Reading a nanobody interface on elongation factor Tu, one candidate at a time

The target is elongation factor Tu from Oceanospirillales, the protein that delivers aminoacyl-tRNA to the ribosome; the chain used here may be only one domain of it. The binder is a nanobody, and both chains are numbered sequentially from their first residue.

Target sequence: MKHPSGYTIEDVIETGKQRRAQFDFDKFQPDFMGLVFLNADRGWPITSGVRPAHQVTSDILTSGEQMFFENDILMPGESARAYIKLLAPEYYPKSLSVGKEINMNSGGRVIGKVTILELYNEILLVGS
Starting nanobody: EVQLVESGGGLVQAGGSLRLSCVASGITEPLDFMAWYRQPPGNERDWVATILRSSTKYADSVKGRFTVSRDNAKNTLYLQMNSLEPEDTATYYCWDGYYDIWGQGTLVTVSS

Here is the predicted structure of the unmutated complex.
């Protein structure tokens, strides 16, 4: 299996390890923790530092960095927990709740989904 | 919105040089995982070079002739192409590996 970047899967795993080793929760300041599922037909794993677009609402698709803390990579068809930092949460307040399931997109395609497990940034909390 | 825009393509004689640029708008992070690809006329898109953090990697066909670099202050990825050959004729694309997005491409034509 050959990564599109010309790197091997082993190179991608090493990148994920380095990213996790640099991770600092207080500097990263995640907006939430999510359970990330990568579709089985994706063809390639993802790793910490990936920034897919998150379908936060029906109208808002926005980038967010995913930092996995249990695994070096997430394989197609699998799930793992990640801390997630969205690009500009002030533009979509009151849009998320614990248990909400949102799509994640890359390259113009839905590549998986994210279920909100813990919400840290209160601006995002739906007031319902 | 995150977008990549390539420029610097053109017509050049074999043995010549070109520098391609890829401006990344909407990215506030350092350009730590980016690559150049090329698509020769009538062919599939081929990997050329990647920058990943502080390391670089090149396809065998371009090693020693092409150099990938970046200027994070300008949000720009570069591809310096030296000793160009007719086989380097292609549309060159910039790719960001964290966002998984592509630019529109810039055409390079190398005449013999």
């Amino acid at each position: 299996m050959k990564h599109p970047s010309g790197y091997t899967i082993e190179d991608v795993i090493e990148t994920g390890k380095q990213r996790r080793a640099q991770f600092d929760f207080d500097k990263f300041q995640p907006d939430f923790m999510g359970l990330v599922f990568l579709n089985a037909d994706r063809g390639w794993p993802i790793t910490s530092g990936v920034r897919p677009a998150h379908q936060v609402t029906s109208d808002i698709l926005t980038s967010g960095e995913q930092m996995f803390f249990e695994n070096d990579i997430l394989m197609p068809g699998e799930s793992a927990r990640a801390y997630i930092k969205l690009l500009a949460p002030e533009y979509y307040p009151k849009s998320l709740s614990v248990g909400k399931e949102i799509n994640m997109n890359s390259g113009g395609r839905v590549i998986g989904k994210v279920t909100i497990l813990e919400l840290y940034n209160e601006i995002l909390l739906v007031g319902s | 919105e995150v977008q990549l825009v390539e420029s610097g393509g053109g017509l050049v004689q074999a043995g010549g040089s070109l520098r391609l640029s890829c401006v990344a708008s909407g990215i506030t992070e350092p350009l730590d995982f980016m690559a150049w690809y090329r698509q020769p006329p009538g062919n599939e898109r081929d990997w050329v070079a990647t920058i990943l953090r502080s390391s670089t990697k090149y396809a065998d066909s371009v090693k020693g002739r092409f150099t990938v670099s970046r200027d994070n202050a300008k949000n720009t990825l570069y591809l310096q192409m030296n000793s160009l050959e007719p086989e380097d004729t292609a549309t060159y694309y910039c790719w960001d590996g964290y966002y998984d997005i592509w630019g529109q491409g810039t055409l390079v034509t190398v005449s013999s």

The site on the target combined a loop from His3 to Thr8, a helical stretch containing Asp11, Thr15 and Arg19, a second loop from Arg42 to Arg51, and strand residues Ser63 and Ser106. It therefore offered greasy patches, exposed backbone and several charges. Every structure and effect below was computed by a structure prediction model from its scoring of the interface, and nothing has been tested at the bench. Each candidate was compared with the baseline, meaning the best design up to that point.

1. The first candidate carried G97F and D100F, both in CDR3. Gly97 had made no steady contact with the target, while Asp100 had formed a salt bridge with target Arg42 and hydrogen-bonded to and packed against Ser106. The predicted effect was strongly positive, and the pair became the new baseline. Phe97 now lay against His3, Pro4 and Ser5. Phe100 packed on Ile46, Val50, Pro52, Ser106 and Ile111, with a backbone-to-backbone hydrogen bond to Gly107. The likely reason is the added nonpolar contact, though the two mutations were not separated.

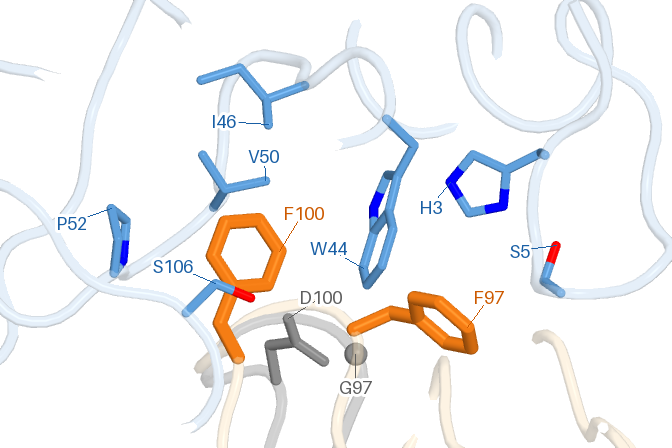
Close-up of G97F and D100F, with the old side chains in gray, the new ones in orange, and target residues including His3, Ile46, Val50 and Ser106 in blue. Here and below, any dashes link polar atoms that lie close in one sampled model; the text follows the consensus of the predictions, so the two can differ.

2. Next came Y98F and Y99W, neighbors in CDR3. Tyr98 had held Arg51 through a backbone-to-backbone hydrogen bond, and Tyr99 had hydrogen-bonded to Arg51 while packing on it and on Ser63. The modelled interaction got much weaker, so the baseline stayed put. Phe98 kept its backbone bond and gained packing on Thr15, Arg19, Gly49 and Val50; Trp99 still covered Arg51 and Ser63. The binder also shifted, and its Phe33 left His3, Ser5 and Val12 for Tyr7. These contacts do not explain so large a drop.

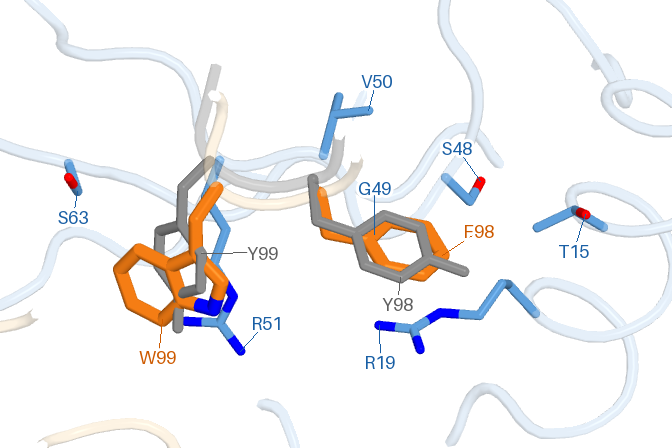
Close-up of Y98F and Y99W beside target residues Thr15, Arg19, Val50, Arg51 and Ser63.

3. The third candidate combined L52I in CDR2 with Y98F, Y99W and F100D in CDR3. In the baseline, Leu52 had packed on Tyr7 and Thr15, Tyr98 and Tyr99 had both engaged Arg51, and Phe100 had filled the greasy area around Ile46 and Val50. This set was predicted to strengthen binding by a clear margin, and all four mutations were carried forward. Ile52 moved to Asp11, Phe98 packed on Thr15, Arg19, Gly49 and Val50, Trp99 lay on Arg51, and Asp100 again hydrogen-bonded to Ser106. Since Y98F and Y99W had failed beside Phe100 and Leu52, their value probably depends on what surrounds them; whether Asp100 or Ile52 mattered more is unresolved.

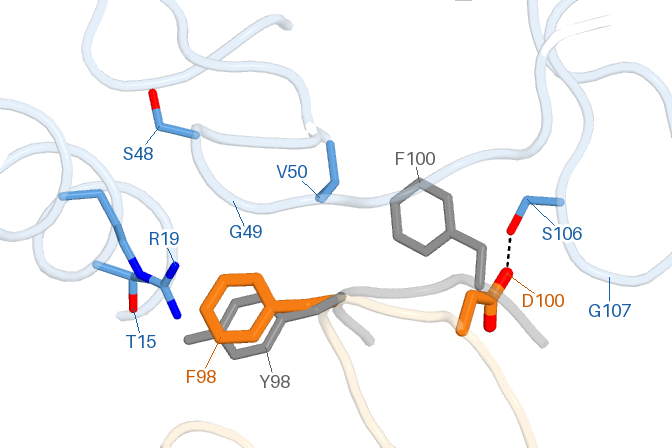
Close-up of Y98F and F100D beside target residues Arg19, Gly49, Val50, Ser106 and Gly107.

4. A single mutation followed in CDR2, R53G. Arg53 had hydrogen-bonded to and packed on target Gln18. Removing that side chain had a plainly positive predicted effect, and Gly53 joined the baseline. The glycine itself touched nothing steadily, but binder Asp32 gained a salt bridge with Arg19, and the Thr50 side chain now hydrogen-bonded to the backbone of Gly6 instead of Ser5. One plausible reading is that losing a positive charge near the positively charged Arg19 helped.

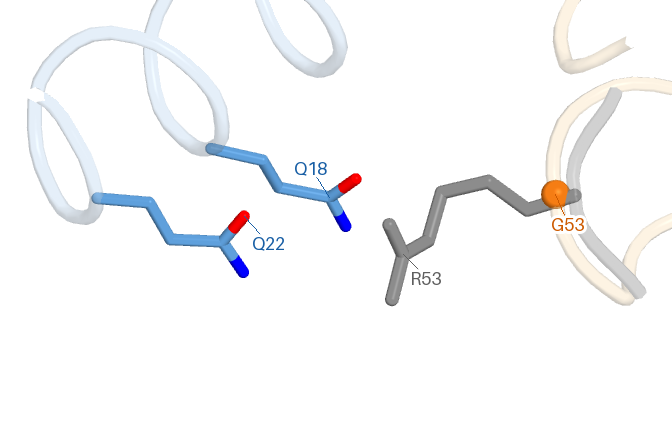
Close-up of R53G beside target residues Gln18 and Gln22.

5. The next candidate took K57Y in CDR2 together with W95T, F97W and F98A in CDR3. Lys57 had formed a salt bridge with Asp11, Trp95 had packed on His3 and Tyr7, Phe97 on Tyr7 and Val12, and Phe98 on Thr15, Arg19, Gly49 and Val50. The modelled interaction became far weaker, and the baseline was kept. The model could not place this variant reliably, so no new contacts can be described. Losing a charge partner for Asp11 and aromatic bulk at 95 and 98 may have contributed, but the four changes cannot be told apart.

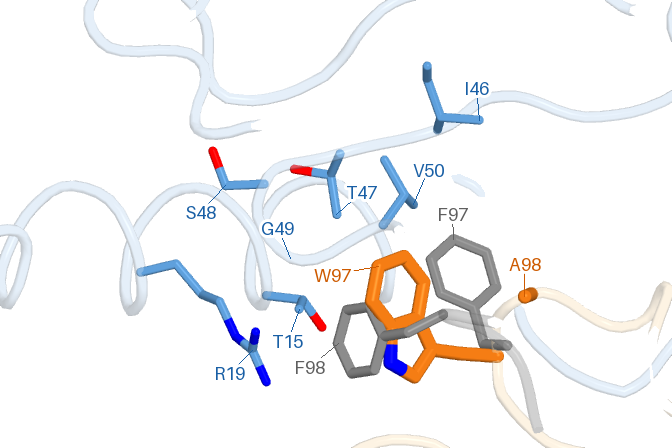
Close-up of F97W and F98A, with the variant laid onto the earlier design's pose, beside target residues Thr15, Arg19, Ile46, Thr47 and Val50.

6. Here F33H in CDR1 and K57R in CDR2 were joined by F97L and F98D in CDR3. Phe33 had packed on Tyr7 and Thr15; Lys57, Phe97 and Phe98 had the contacts just described. This combination was predicted to weaken binding severely and was dropped. Again its placement was too uncertain to read contacts from. Asp98 would put a charged group where a nonpolar ring had lain on Val50, which is one possible cause among four.

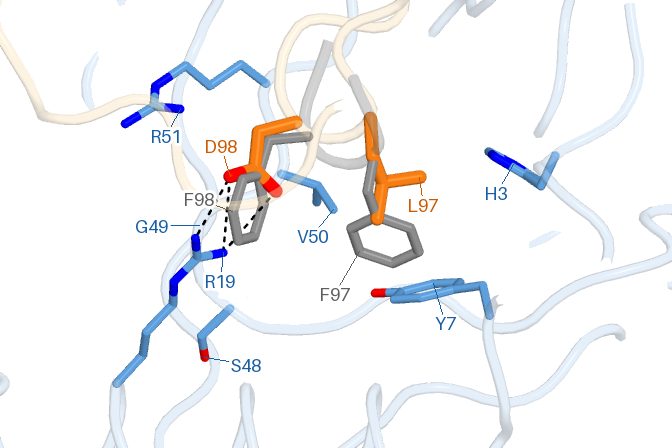
Close-up of F97L and F98D beside target residues His3, Tyr7, Arg19, Val50 and Arg51.

7. W95L was tested alone in CDR3, where Trp95 had packed on His3 and Tyr7. The predicted effect was strongly negative, leaving the baseline unchanged. With no trustworthy pose, the replacement contacts are unknown. Because nothing else changed, the drop belongs to this position: leucine is greasy but smaller and not aromatic, so it probably covers those two target rings less well.

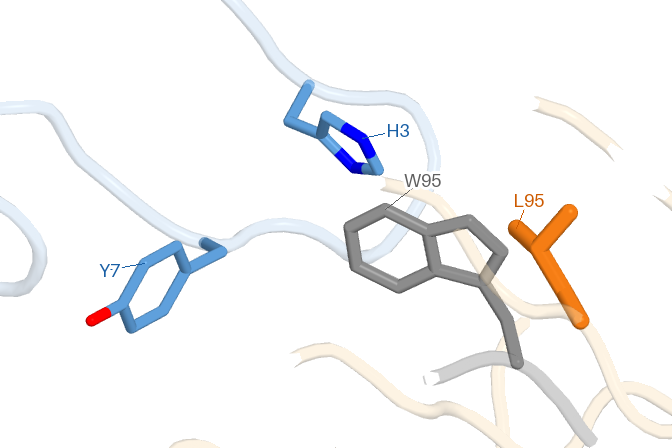
Close-up of W95L beside target residues His3 and Tyr7.

8. The eighth candidate paired E29F in CDR1 with F98Y in CDR3. Glu29 had formed a salt bridge with Arg51, and Phe98 had packed on Thr15, Arg19, Gly49 and Val50. The modelled interaction got weaker, though not drastically, and the baseline held. Phe29 found no steady partner, whereas Tyr98 retained every contact listed for Phe98, including its backbone bond to Arg51. The lost salt bridge is thus the more visible suspect, although the added hydroxyl at 98 was not tested separately.

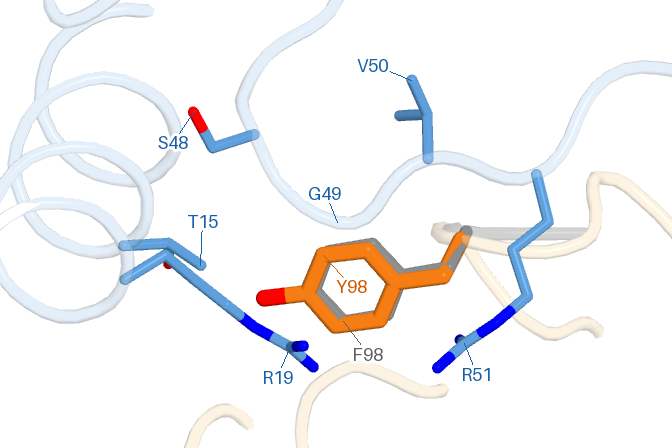
Close-up of F98Y beside target residues Thr15, Arg19, Gly49, Val50 and Arg51.

9. Two CDR1 mutations, E29D and F33H, came next. They altered the salt bridge from Glu29 to Arg51 and the packing of Phe33 on Tyr7 and Thr15. Binding was predicted to weaken sharply, so neither was kept. The model gave no dependable placement. Aspartate preserves the negative charge on a shorter side chain, while histidine is more polar than phenylalanine; either difference could matter, and the pair does not say which.

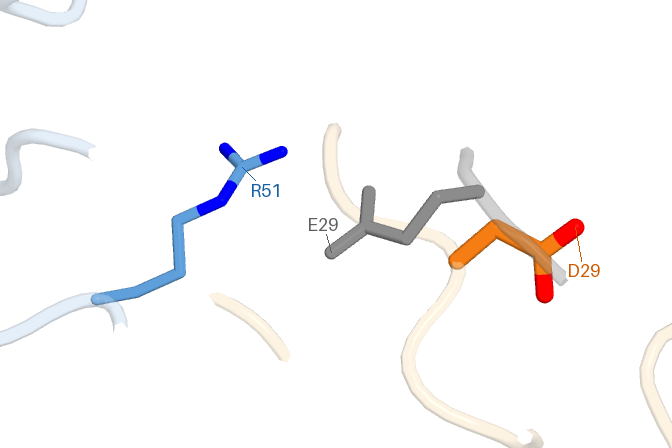
Close-up of E29D, with the variant laid onto the earlier design's pose, beside target residue Arg51.

10. This candidate held I52H in CDR2 and F98V in CDR3. Ile52 had packed on Asp11, and Phe98 had spanned Thr15, Arg19, Gly49 and Val50. A large negative effect was predicted, and the baseline remained. The variant's position was left unresolved, so its contacts are unknown. Valine is nonpolar but much smaller than phenylalanine, which may have left part of that surface uncovered; I52H could equally share the blame.

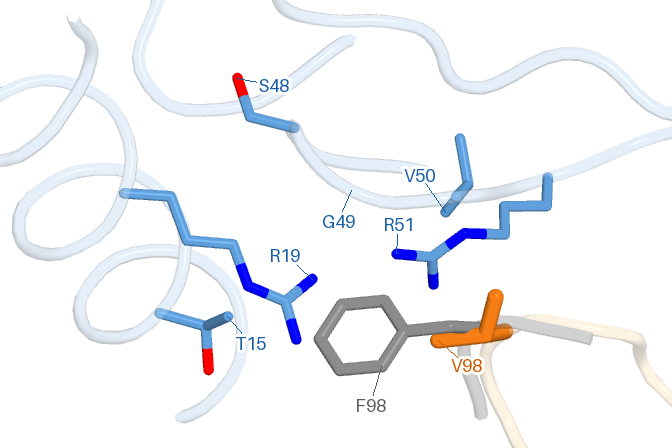
Close-up of F98V beside target residues Thr15, Arg19, Gly49, Val50 and Arg51.

11. F33H was combined with F97L, W99S and D100E. Phe33 had packed on Tyr7 and Thr15, Phe97 on Tyr7 and Val12, and Trp99 on Arg51 and Ser63, while Asp100 had bridged to Arg42 and bonded to Ser106. The modelled interaction was far weaker, and the set was discarded. This time the binder settled in a different pose: His33 lay on Val50, Leu97 on His3 and Trp44, and Ser99 on Gly107 and Arg109, with a hydrogen bond from its backbone to Arg109. The Glu100 side chain bonded to the backbone of Gly43. Reduced aromatic surface may have helped dislodge the original arrangement.

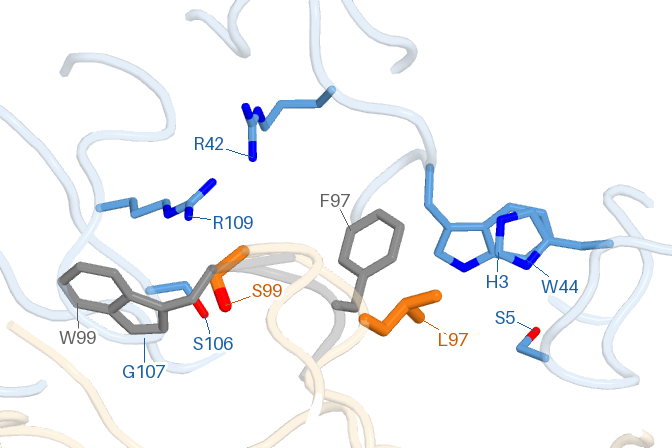
Close-up of F97L and W99S, with the old binder laid onto the new pose, beside target residues His3, Trp44, Gly107 and Arg109.

12. I52L, F97G, F98Y and W99Y were introduced together. The residues they replaced had packed on Asp11 (Ile52), Tyr7 and Val12 (Phe97), the Thr15 to Val50 surface (Phe98), and Arg51 and Ser63 (Trp99). The predicted effect was strongly negative, and the baseline survived. No pose was firm enough to interpret. Glycine at 97 removes an entire aromatic side chain, a reasonable suspect but not an isolated one.

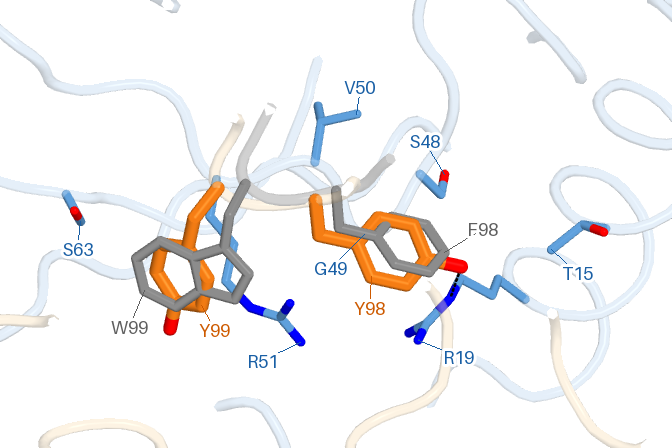
Close-up of F98Y and W99Y beside target residues Thr15, Arg19, Val50, Arg51 and Ser63.

13. D100K stood alone in CDR3. Asp100 had formed a salt bridge with Arg42 and had hydrogen-bonded to and packed on Ser106. Reversing its charge was predicted to weaken binding greatly, so Asp100 stayed. Although the variant had no reliable placement, the likely problem is simple: lysine would bring a positive charge toward the positive Arg42.

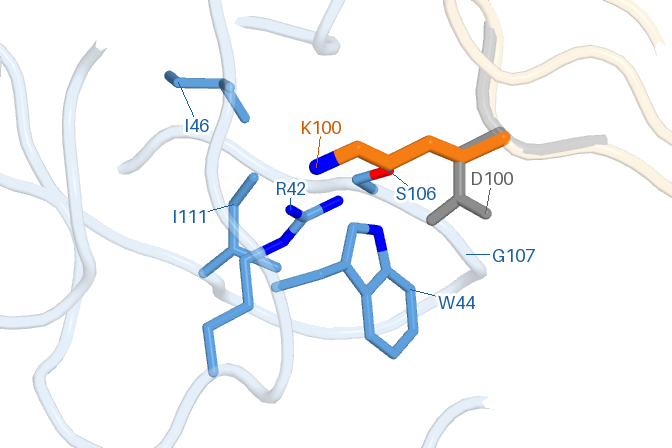
Close-up of D100K, with the variant laid onto the earlier design's pose, beside target residues Arg42, Trp44, Ser106 and Gly107.

14. Another lone mutation, F33Y, touched CDR1, where Phe33 had packed on Tyr7 and Thr15. The modelled interaction became much weaker, and phenylalanine was retained. Without a dependable pose, the contacts cannot explain why. Tyrosine keeps the ring and adds a polar hydroxyl, so that group was probably poorly accommodated.

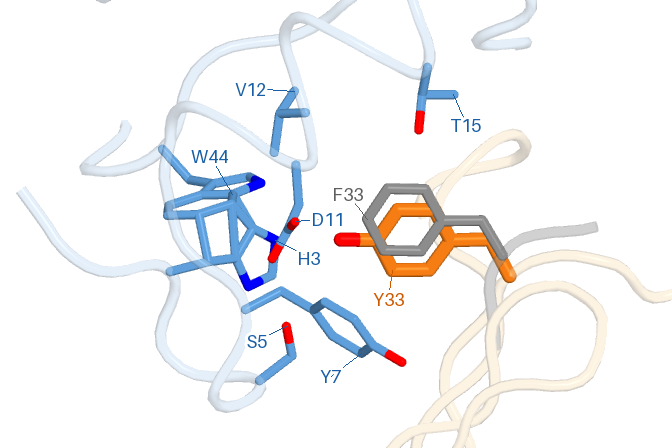
Close-up of F33Y beside target residues His3, Tyr7, Asp11, Val12 and Thr15.

15. T50D in CDR2 accompanied F97I, F98H and D100E in CDR3. The Thr50 side chain had hydrogen-bonded to the backbone of Gly6; Phe97 and Phe98 had supplied aromatic packing, and Asp100 had met Arg42 and Ser106. Together the changes were predicted to weaken binding severely, and none was adopted. The model offered no confident arrangement. Fewer nonpolar aromatic contacts at 97 and 98 may be part of the cause, but the individual contributions are hidden.

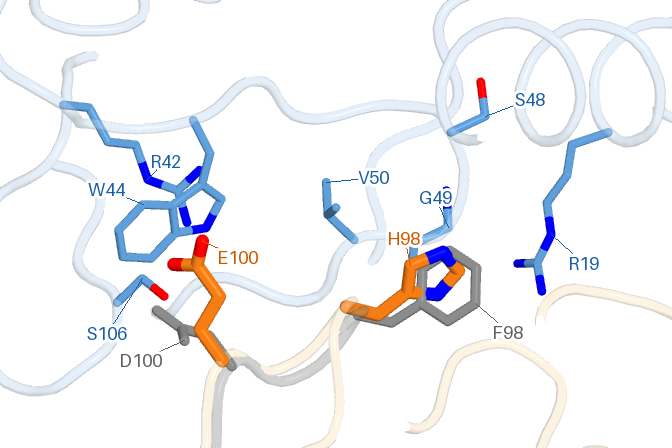
Close-up of F98H and D100E, with the variant laid onto the earlier design's pose, beside target residues Arg19, Arg42, Val50 and Ser106.

16. The last candidate contained I52L, F97Y, F98Y and W99Y, replacing the same four side chains as candidate 12 but with tyrosine at 97. A large negative effect was predicted, and the baseline stood. Contacts were nevertheless plentiful. Leu52 packed on Tyr7 and Thr15; Tyr97 packed on His3 and Val50 and hydrogen-bonded to Thr47; Tyr98 kept Arg19, Gly49 and Val50; Tyr99 bonded to and packed on Arg51. Meanwhile Phe33 left Tyr7 and Thr15 for Ser5, and Thr50 lost its bond to Gly6. Those losses may matter, but the contacts do not fully account for the result.

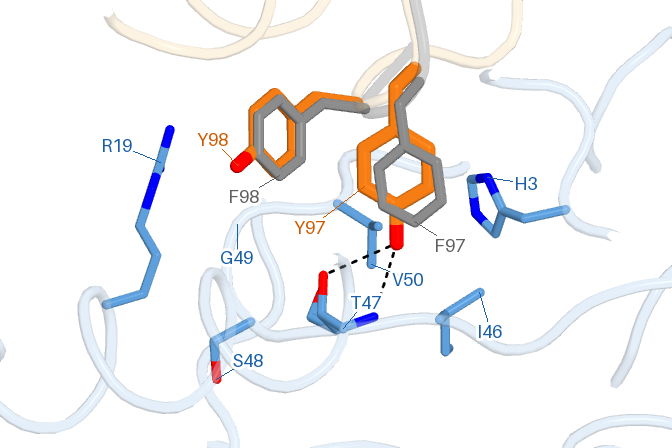
Close-up of F97Y and F98Y beside target residues His3, Arg19, Thr47, Gly49 and Val50.

The overall best was therefore candidate 4, which was predicted to bind far better than the starting design. It differed from the start by L52I, R53G, G97F, Y98F and Y99W.

Final nanobody: EVQLVESGGGLVQAGGSLRLSCVASGITEPLDFMAWYRQPPGNERDWVATIIGSSTKYADSVKGRFTVSRDNAKNTLYLQMNSLEPEDTATYYCWDFFWDIWGQGTLVTVSS

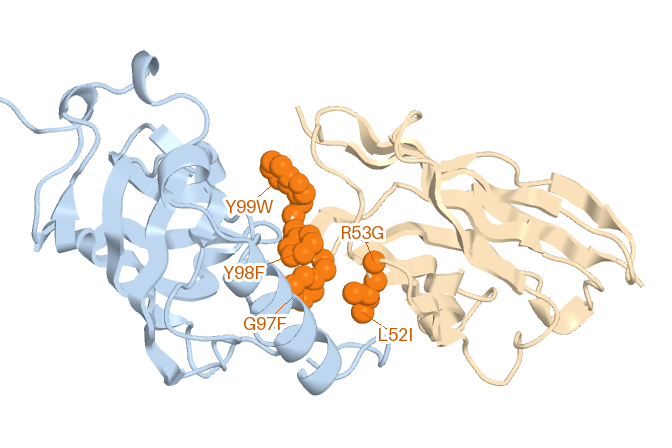
The whole final complex, with the target in pale blue, the binder in pale orange, and the side chains that differ from the start shown as orange spheres.

What this target wants, as far as the predictions go, is an aromatic CDR3 framed by well-placed charges. The firmest lessons came from single mutations. They favored tryptophan at 95 against His3 and Tyr7, phenylalanine rather than tyrosine at 33 against Tyr7 and Thr15, and glycine rather than arginine at 53, near Arg19. At 100, the final setting favored aspartate facing Arg42 and Ser106, and lysine should be avoided; phenylalanine there had served in an earlier baseline, so the preference depends on context.

Other lessons are softer because mutations came together. Phenylalanine at 97 and 98 and tryptophan at 99 belonged to the best design, and every later set that replaced any of them lost ground. Glu29 opposite Arg51 and Lys57 opposite Asp11 look worth keeping for their charges, as does Thr50 for its bond to the loop backbone, but none was tested alone. Isoleucine at 52 is also a sensible default rather than a proven need. The predictions favor changing this interface in small steps, since most broad replacements cost the model its confident pose.